A nanobody against a DUF952 domain-containing protein

The nanobody covers a helix and neighbouring strands and loops on a DUF952 domain-containing protein from Parachlamydiaceae. Every structure and binding outcome here comes from computation, not experiment.

Target: MREESACPAYLYKIVSPESWGESLLRNQFVPSAPDTDFIHLATAAQLPQIVQKFWSNQDHIILKLLSNKLTGRLVYEANPGGTNKYYHLYEGSIPLEAVVDITVHAISP

Starting binder: QVQLQESGGGSVQAGGSLTLSCAASGYTDSRIYRGWFRQAPGKENEGVAAIMVDGGFTTYADSVKGRFTISRDNAKDTVYLRMNSLKPEDTAIYYCASYKIEGGQIVPVRYWGQGTQVTVSS

In silico complex, binder last:
Amino acid sequence: MREESACPAYLYKIVSPESWGESLLRNQFVPSAPDTDFIHLATAAQLPQIVQKFWSNQDHIILKLLSNKLTGRLVYEANPGGTNKYYHLYEGSIPLEAVVDITVHAISP
Amino acid sequence: QVQLQESGGGSVQAGGSLTLSCAASGYTDSRIYRGWFRQAPGKENEGVAAIMVDGGFTTYADSVKGRFTISRDNAKDTVYLRMNSLKPEDTAIYYCASYKIEGGQIVPVRYWGQGTQVTVSS
Repeated sequence: MREESACPAYLYKIVSPESWGESLLRNQFVPSAPDTDFIHLATAAQLPQIVQKFWSNQDHIILKLLSNKLTGRLVYEANPGGTNKYYHLYEGSIPLEAVVDITVHAISP
Repeated sequence: QVQLQESGGGSVQAGGSLTLSCAASGYTDSRIYRGWFRQAPGKENEGVAAIMVDGGFTTYADSVKGRFTISRDNAKDTVYLRMNSLKPEDTAIYYCASYKIEGGQIVPVRYWGQGTQVTVSS
């Protein structure tokens, strides 16, 4: 087991409905603009604060991912300029097969 | 089991229009996104358009933006693809698809219809 032996079985990615739709059309996960060097992932416990900070009053979709289906290198570290640690996925991707559940948060009627 | 049935294909001149329909039966348990994909001879499947069941958000491939419109009728469990300003490169078999995750199981599943041919002559 890695030094991050508490690596959760599930990790989460919050996406816009447009980005998720594009991922489905391409049959390939479409990274967000901040995911240039690595893909930002969250644990279940981190979701409420991320939604409140970055997705307040915005439509979003929460993807539940099987962490063992991800490709690349998972590193548990702080975001640049931040203090809280998150999982970062380097040199890899999120295969659509890793998505095992989604939760849709639509605020538009 | 979810069943998808495409209709509305046919032959048209370049610049013409067609509307495809995709009716679903048994669908009430499994709707997240519904979409259209196409496969031209000798080419890989290409995603064309998708609509999210909840919220109605739409997404289009760059090659069809401004020409194609996806819509749905929730009461009929039917999705439509209105195709305007058709080009010979739009010639393909068009497939309707649904993407769902079912019943507490980890199953990212897509269902495909049988396809409907669209042929655009120059």

Numbering is sequential along each chain, not by an antibody scheme. Initially, binder Tyr33, Phe37, Ala50, Thr59 and Tyr99 cover the target helix from Pro17 to Leu25, while CDR residues also reach target Glu97 to Val104. Each variant is made from, and compared with, the parent sequence, meaning the best design so far.

1. Does p.Ile106Glu + p.Pro108Arg weaken the interaction with the target? No, the predicted interaction is essentially unaffected, and the parent sequence stays. In CDR3, Ile106 rests against target Leu66 and Val100, whereas glutamate finds no lasting partner. Binder Pro108 meets target Glu97, while arginine only grazes Leu96 and Glu97. The original contacts appear dispensable.

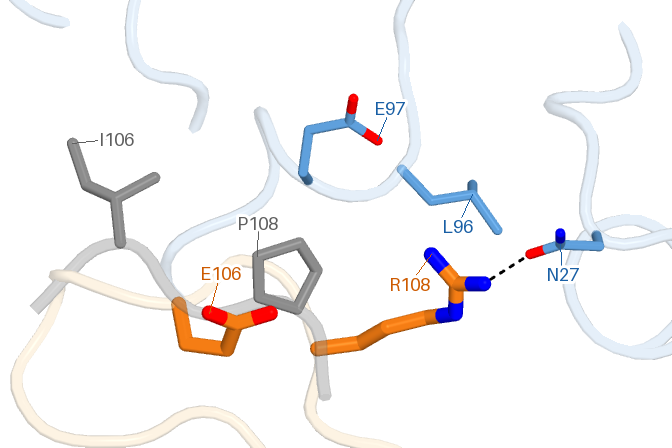
The edits p.Ile106Glu + p.Pro108Arg, old binder overlaid on the new pose, with old side chains gray, new ones orange and target Asn27, Leu96 and Glu97 blue. Each close-up shows one of several predicted models, with close polar atoms joined by dashes; the text counts only contacts that most of the models share.

2. Suppose p.Ile101Leu is introduced. What happens to binding? Little change is predicted, and the edit is not kept. Ile101 in CDR3 lies along target Val99, Val100 and Asp101, while leucine makes no persistent contact. The contacts do not explain why this loss is tolerated.

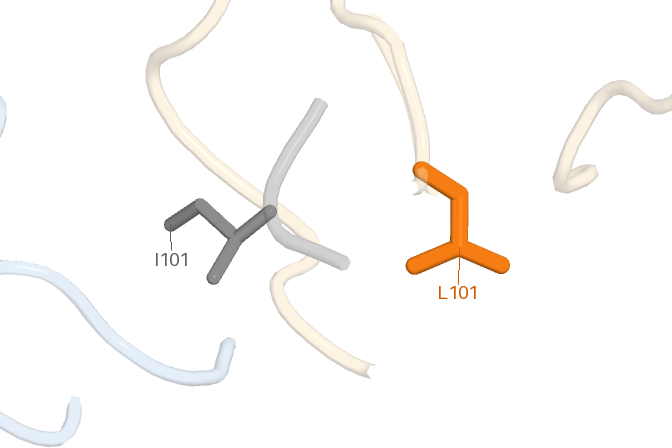
The edit p.Ile101Leu, old binder overlaid on the new pose.

3. Which direction does affinity move with p.Ile32Trp + p.Phe57Met? Downward, in the prediction, so both are dropped. Ile32 in CDR1 touches target Ile102, and Phe57 in CDR2 covers target Pro17 and Asp59. The variant cannot be placed reliably on the target, so its contacts are unknown, and neither edit can be blamed alone.

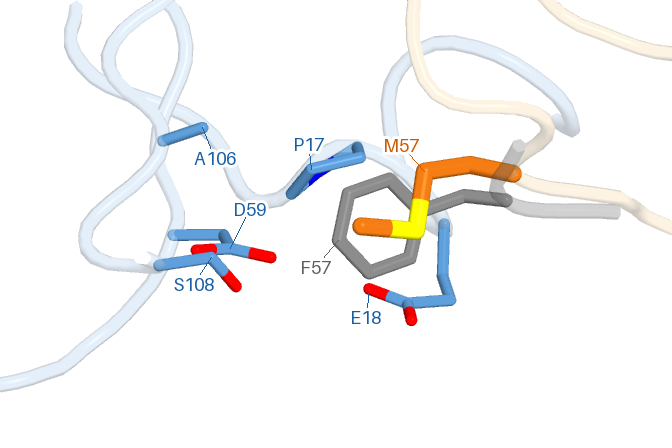
The edit p.Phe57Met with target Pro17, Glu18, Asp59, Ala106 and Ser108.

4. Would p.Gly55Gln make this binder worse or better? Far better, by prediction, and it enters the parent sequence. Gly55 in CDR2 has no stable contact, but glutamine reaches Ala106 in a target loop. Adding a side chain plausibly extends the covered surface.

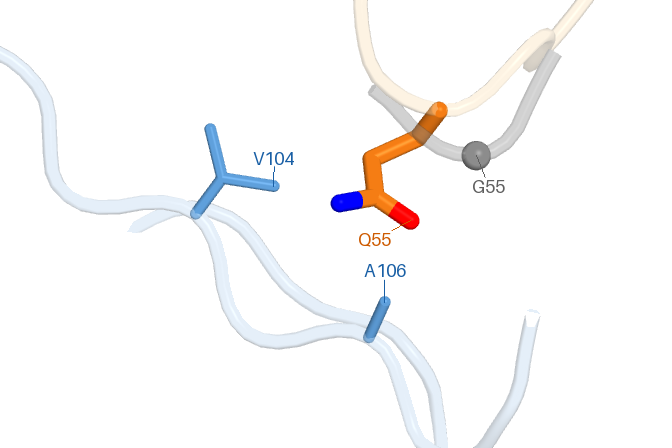
The edit p.Gly55Gln with target Val104 and Ala106.

5. What would you expect from p.Gly104Tyr + p.Gln105Thr? Expect weaker binding, so neither is kept. In CDR3, position 104 only brushes target Val100, even as tyrosine, and position 105 trades a faint contact with target Lys69 for one with Val99. Binder Gln55 also leaves target Ala106. The new ring seems to add bulk without useful packing, though the edits are not separated.

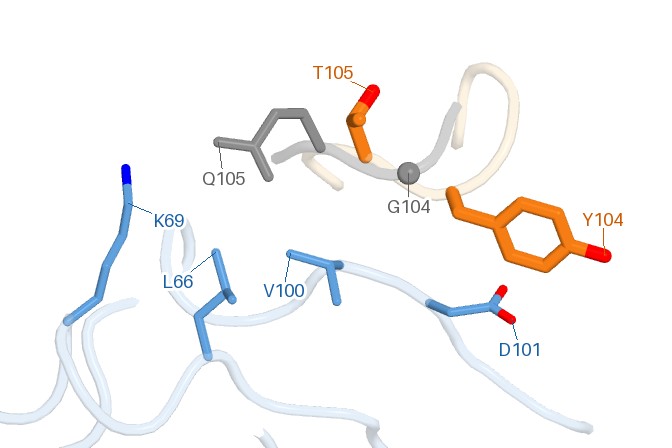
The edits p.Gly104Tyr + p.Gln105Thr with target Leu66, Lys69, Val100 and Asp101.

6. Does p.Val107Pro weaken the interaction? No, the modelled interaction tightens, and proline is carried forward. Val107 in CDR3 has no lasting contact, and proline merely skims target Glu97. However, binder Tyr99 moves its hydrogen bond from the backbone of target Leu24 to that of Leu96, and binder Gln105 gains target Leu66. Proline restricts backbone motion, so it may help by shaping the loop.

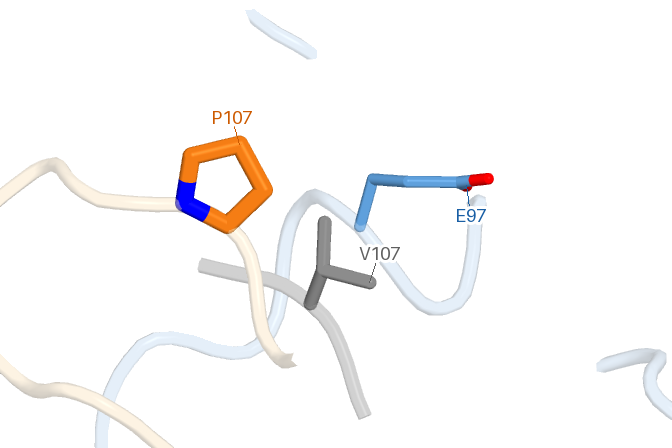
The edit p.Val107Pro with target Glu97.

7. Suppose p.Tyr99Trp + p.Pro108Leu is introduced. What happens to binding? It is predicted to improve, and both CDR3 edits join the parent sequence. Trp99 keeps target Leu24 but gives up tyrosine's contact with Trp20 and bond to Leu96. Binder position 108 leaves target Glu97, settles against Trp20 and forms a backbone-to-backbone hydrogen bond with target Val99. Leucine has the backbone NH that proline lacks, which may permit that bond, but credit belongs to the pair.

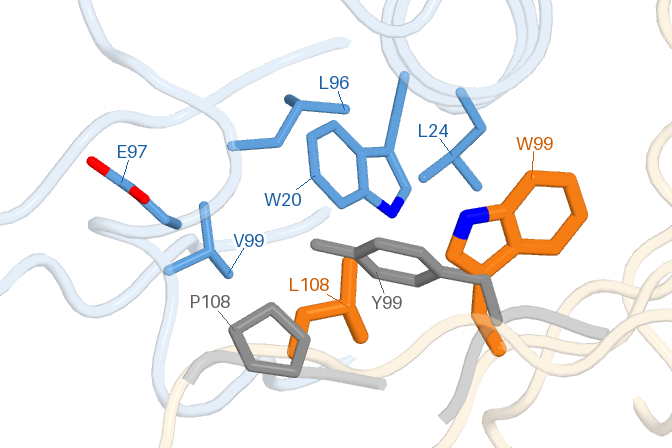
The edits p.Tyr99Trp + p.Pro108Leu with target Trp20, Leu24, Leu96, Glu97 and Val99.

8. Which direction does affinity move with p.Gln105Glu? Nowhere; the computed affinity stays put, as does the parent sequence. Both residues hydrogen-bond to target Tyr10 and lean on Leu66, with glutamate also pressing against Tyr10. Their similar shape apparently matters more than the added charge.

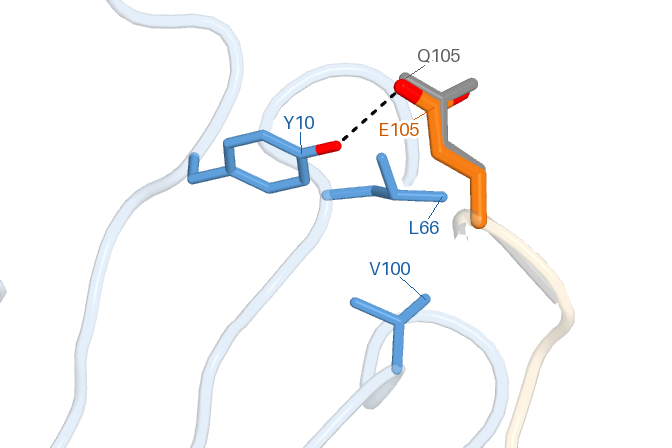
The edit p.Gln105Glu with target Tyr10, Leu66 and Val100.

9. Would p.Arg31Gln + p.Tyr33Lys make binding worse or better? Far worse, as modelled, and the pair is rejected. In CDR1, Arg31 forms a salt bridge with target Asp101 and bonds to the Ile102 backbone. Binder Tyr33 bonds to the backbone of target Pro17 and nestles among Trp20, Gly21, Leu24 and Ile61. Neither replacement holds a contact. Charged lysine probably suits that nonpolar patch poorly, though this variant cannot divide the blame.

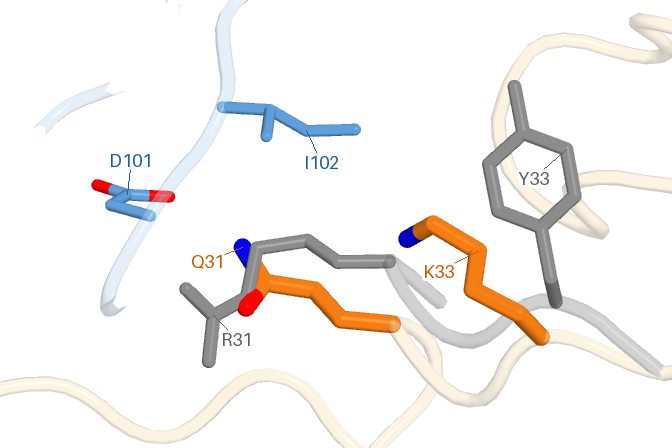
The edits p.Arg31Gln + p.Tyr33Lys with target Asp101 and Ile102, old binder overlaid on the new pose.

10. What would you expect from p.Tyr33Lys + p.Arg110Lys? Expect much weaker binding; the parent sequence stands. Binder Lys33 again loses tyrosine's contacts. In CDR3, Lys110 hydrogen-bonds to target Asn27, which arginine only grazes, but the binder shifts and its Arg31 loses target Asp101 and Ile102. Lys33, shared with the previous variant, is the likeliest cause.

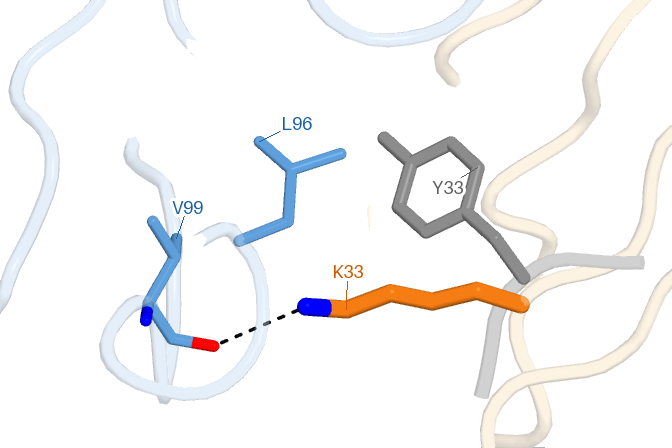
The edit p.Tyr33Lys with target Leu96 and Val99, old binder overlaid on the new pose.

11. Does p.Ala50Trp + p.Thr59Val weaken the interaction? Yes, the predicted interaction weakens greatly, and both CDR2 edits are discarded. Ala50 sits against target Leu25; tryptophan adds packing and a hydrogen bond to the Leu24 backbone, but binder framework residue Phe37 loses Leu25. Binder Val59 keeps threonine's packing but lacks the hydroxyl to bond with the backbone of target Glu18. Crowding by tryptophan is plausible, though not isolated.

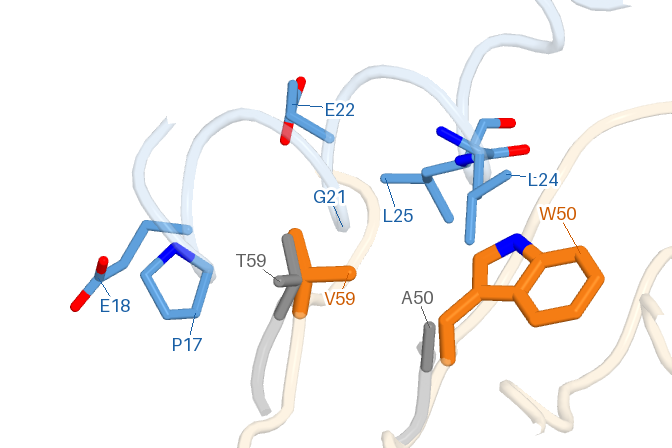
The edits p.Ala50Trp + p.Thr59Val with target Glu18, Gly21, Glu22, Leu24 and Leu25.

12. Suppose p.Tyr33Ser + p.Gln105Gly is introduced. What happens to binding? Hardly any change is expected, and neither edit is adopted. Binder Ser33 only brushes target Trp20 and Leu24, while binder Gly105 loses the bond to target Tyr10 and scarcely reaches Leu66. This tolerance suggests that the earlier trouble at position 33 comes more from introducing lysine than from removing the ring.

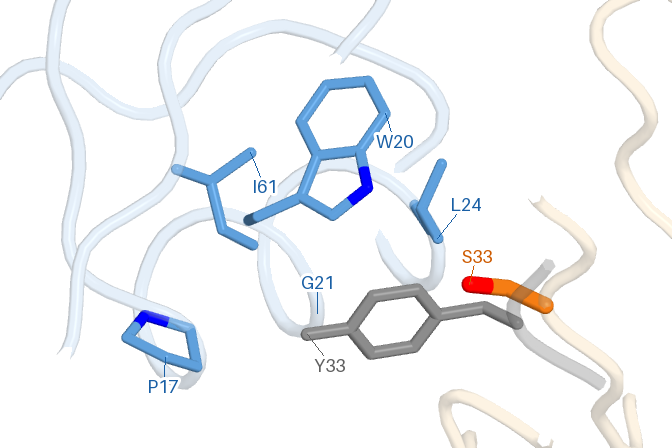
The edit p.Tyr33Ser with target Pro17, Trp20, Gly21, Leu24 and Ile61.

13. Which direction does affinity move with p.Leu108Gly? Downward, as computed, so leucine stays. Glycine loses both the contact with target Trp20 and the backbone bond to Val99, and binder Gln105 releases target Tyr10 and Leu66. Glycine still has a backbone NH, so its flexibility may be what loosens this stretch of CDR3.

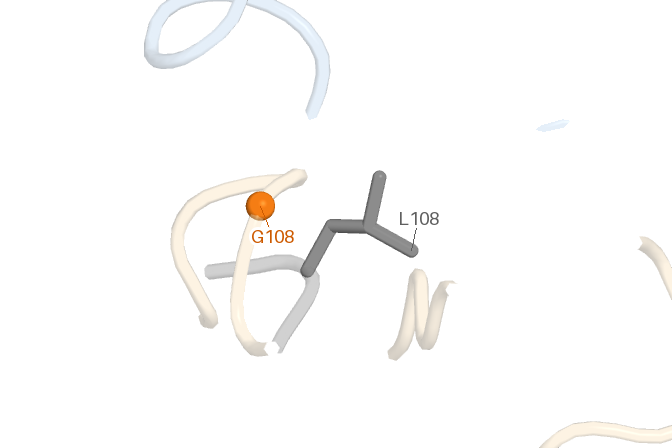
The edit p.Leu108Gly, old binder overlaid on the new pose.

14. Would p.Arg31Gln alone make binding worse or better? Better, in the prediction, and it joins the parent sequence. The salt bridge to target Asp101 and bond to Ile102 disappear, as does binder Tyr33's bond to target Pro17. In exchange, binder Ile32, Gln55 and Phe57 meet target Ile102, Val104 and Ala106, respectively. This packing may outweigh the polar losses, and the result further implicates Lys33 in variant 9.

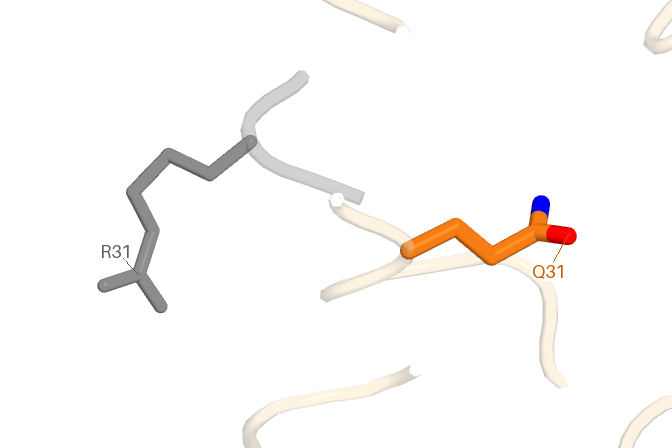
The edit p.Arg31Gln, old binder overlaid on the new pose.

15. What would you expect from p.Gln55Leu? Expect roughly unchanged binding; glutamine remains. Either side chain rests on target Val104, suggesting that this position benefits from reach and packing, with no particular need for an amide.

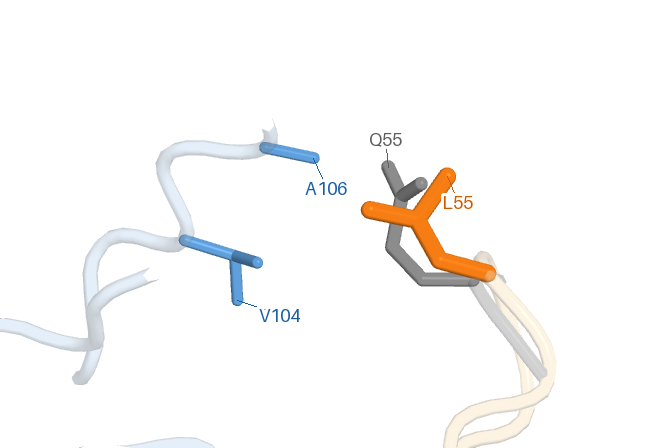
The edit p.Gln55Leu with target Val104 and Ala106.

16. Does p.Thr59Asn weaken the interaction? No, the modelled interaction is about the same, and threonine stays. It lies across target Gly21, Glu22 and Leu25, whereas asparagine keeps Gly21 and bonds to the Glu18 backbone. The new bond may offset the lost packing.

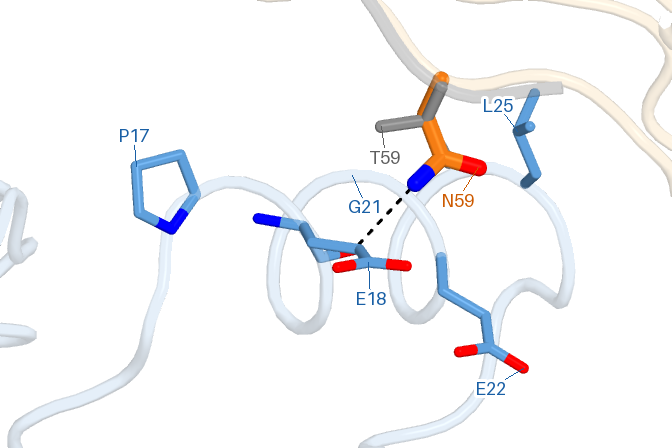
The edit p.Thr59Asn with target Pro17, Glu18, Gly21, Glu22 and Leu25.

17. Suppose p.Leu108Ile is introduced. What happens to binding? Little change is predicted, and leucine is retained. Isoleucine loses target Trp20 but preserves the backbone bond to Val99, which suggests that the bond matters more than that packing.

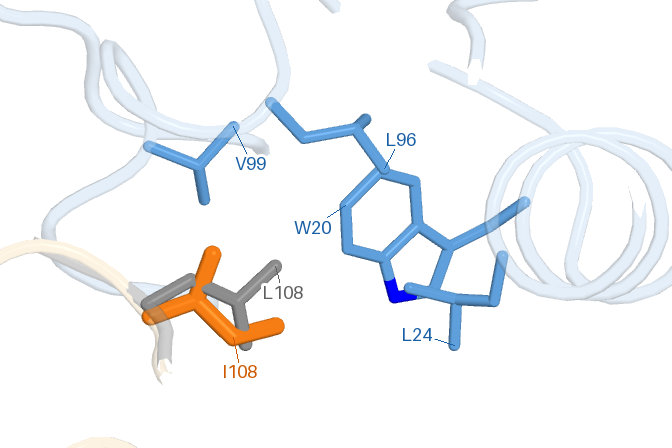
The edit p.Leu108Ile with target Trp20, Leu24, Leu96 and Val99.

The best design is variant 14, carrying p.Arg31Gln + p.Gly55Gln + p.Tyr99Trp + p.Val107Pro + p.Pro108Leu. Its predicted binding is far better than the starting binder's, and its interface is modelled with confidence.

Final binder: QVQLQESGGGSVQAGGSLTLSCAASGYTDSQIYRGWFRQAPGKENEGVAAIMVDQGFTTYADSVKGRFTISRDNAKDTVYLRMNSLKPEDTAIYYCASWKIEGGQIPLVRYWGQGTQVTVSS

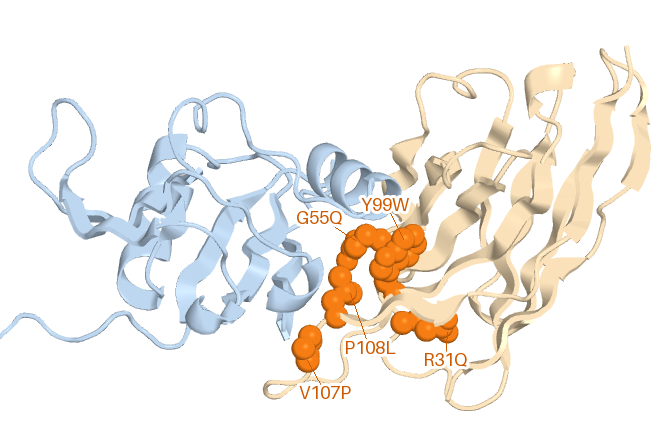
The final complex, target pale blue and binder pale orange, with side chains that differ from the start as orange spheres.

The predictions favor largely nonpolar packing on this target. Binder Tyr33, Trp99 and Leu108 cover target Trp20 and Leu24, while binder Phe37, Ala50 and Thr59 surround target Leu25. Binder Ile32, Met52, Gln55 and Phe57 extend the interface over target Ile102, Val104 and Ala106.

On the binder, they favor a side chain with reach at 55, either glutamine or leucine, and glutamine over arginine at 31. In CDR3 they favor proline at 107 and, alongside Trp99, leucine or isoleucine at 108 with its backbone bonded to target Val99. Position 59 accepts threonine or asparagine, and 105 glutamine or glutamate. They argue against lysine at 33 and glycine at 108, and against Trp32 with Met57, Tyr104 with Thr105, and Trp50 with Val59, each judged only as a pair.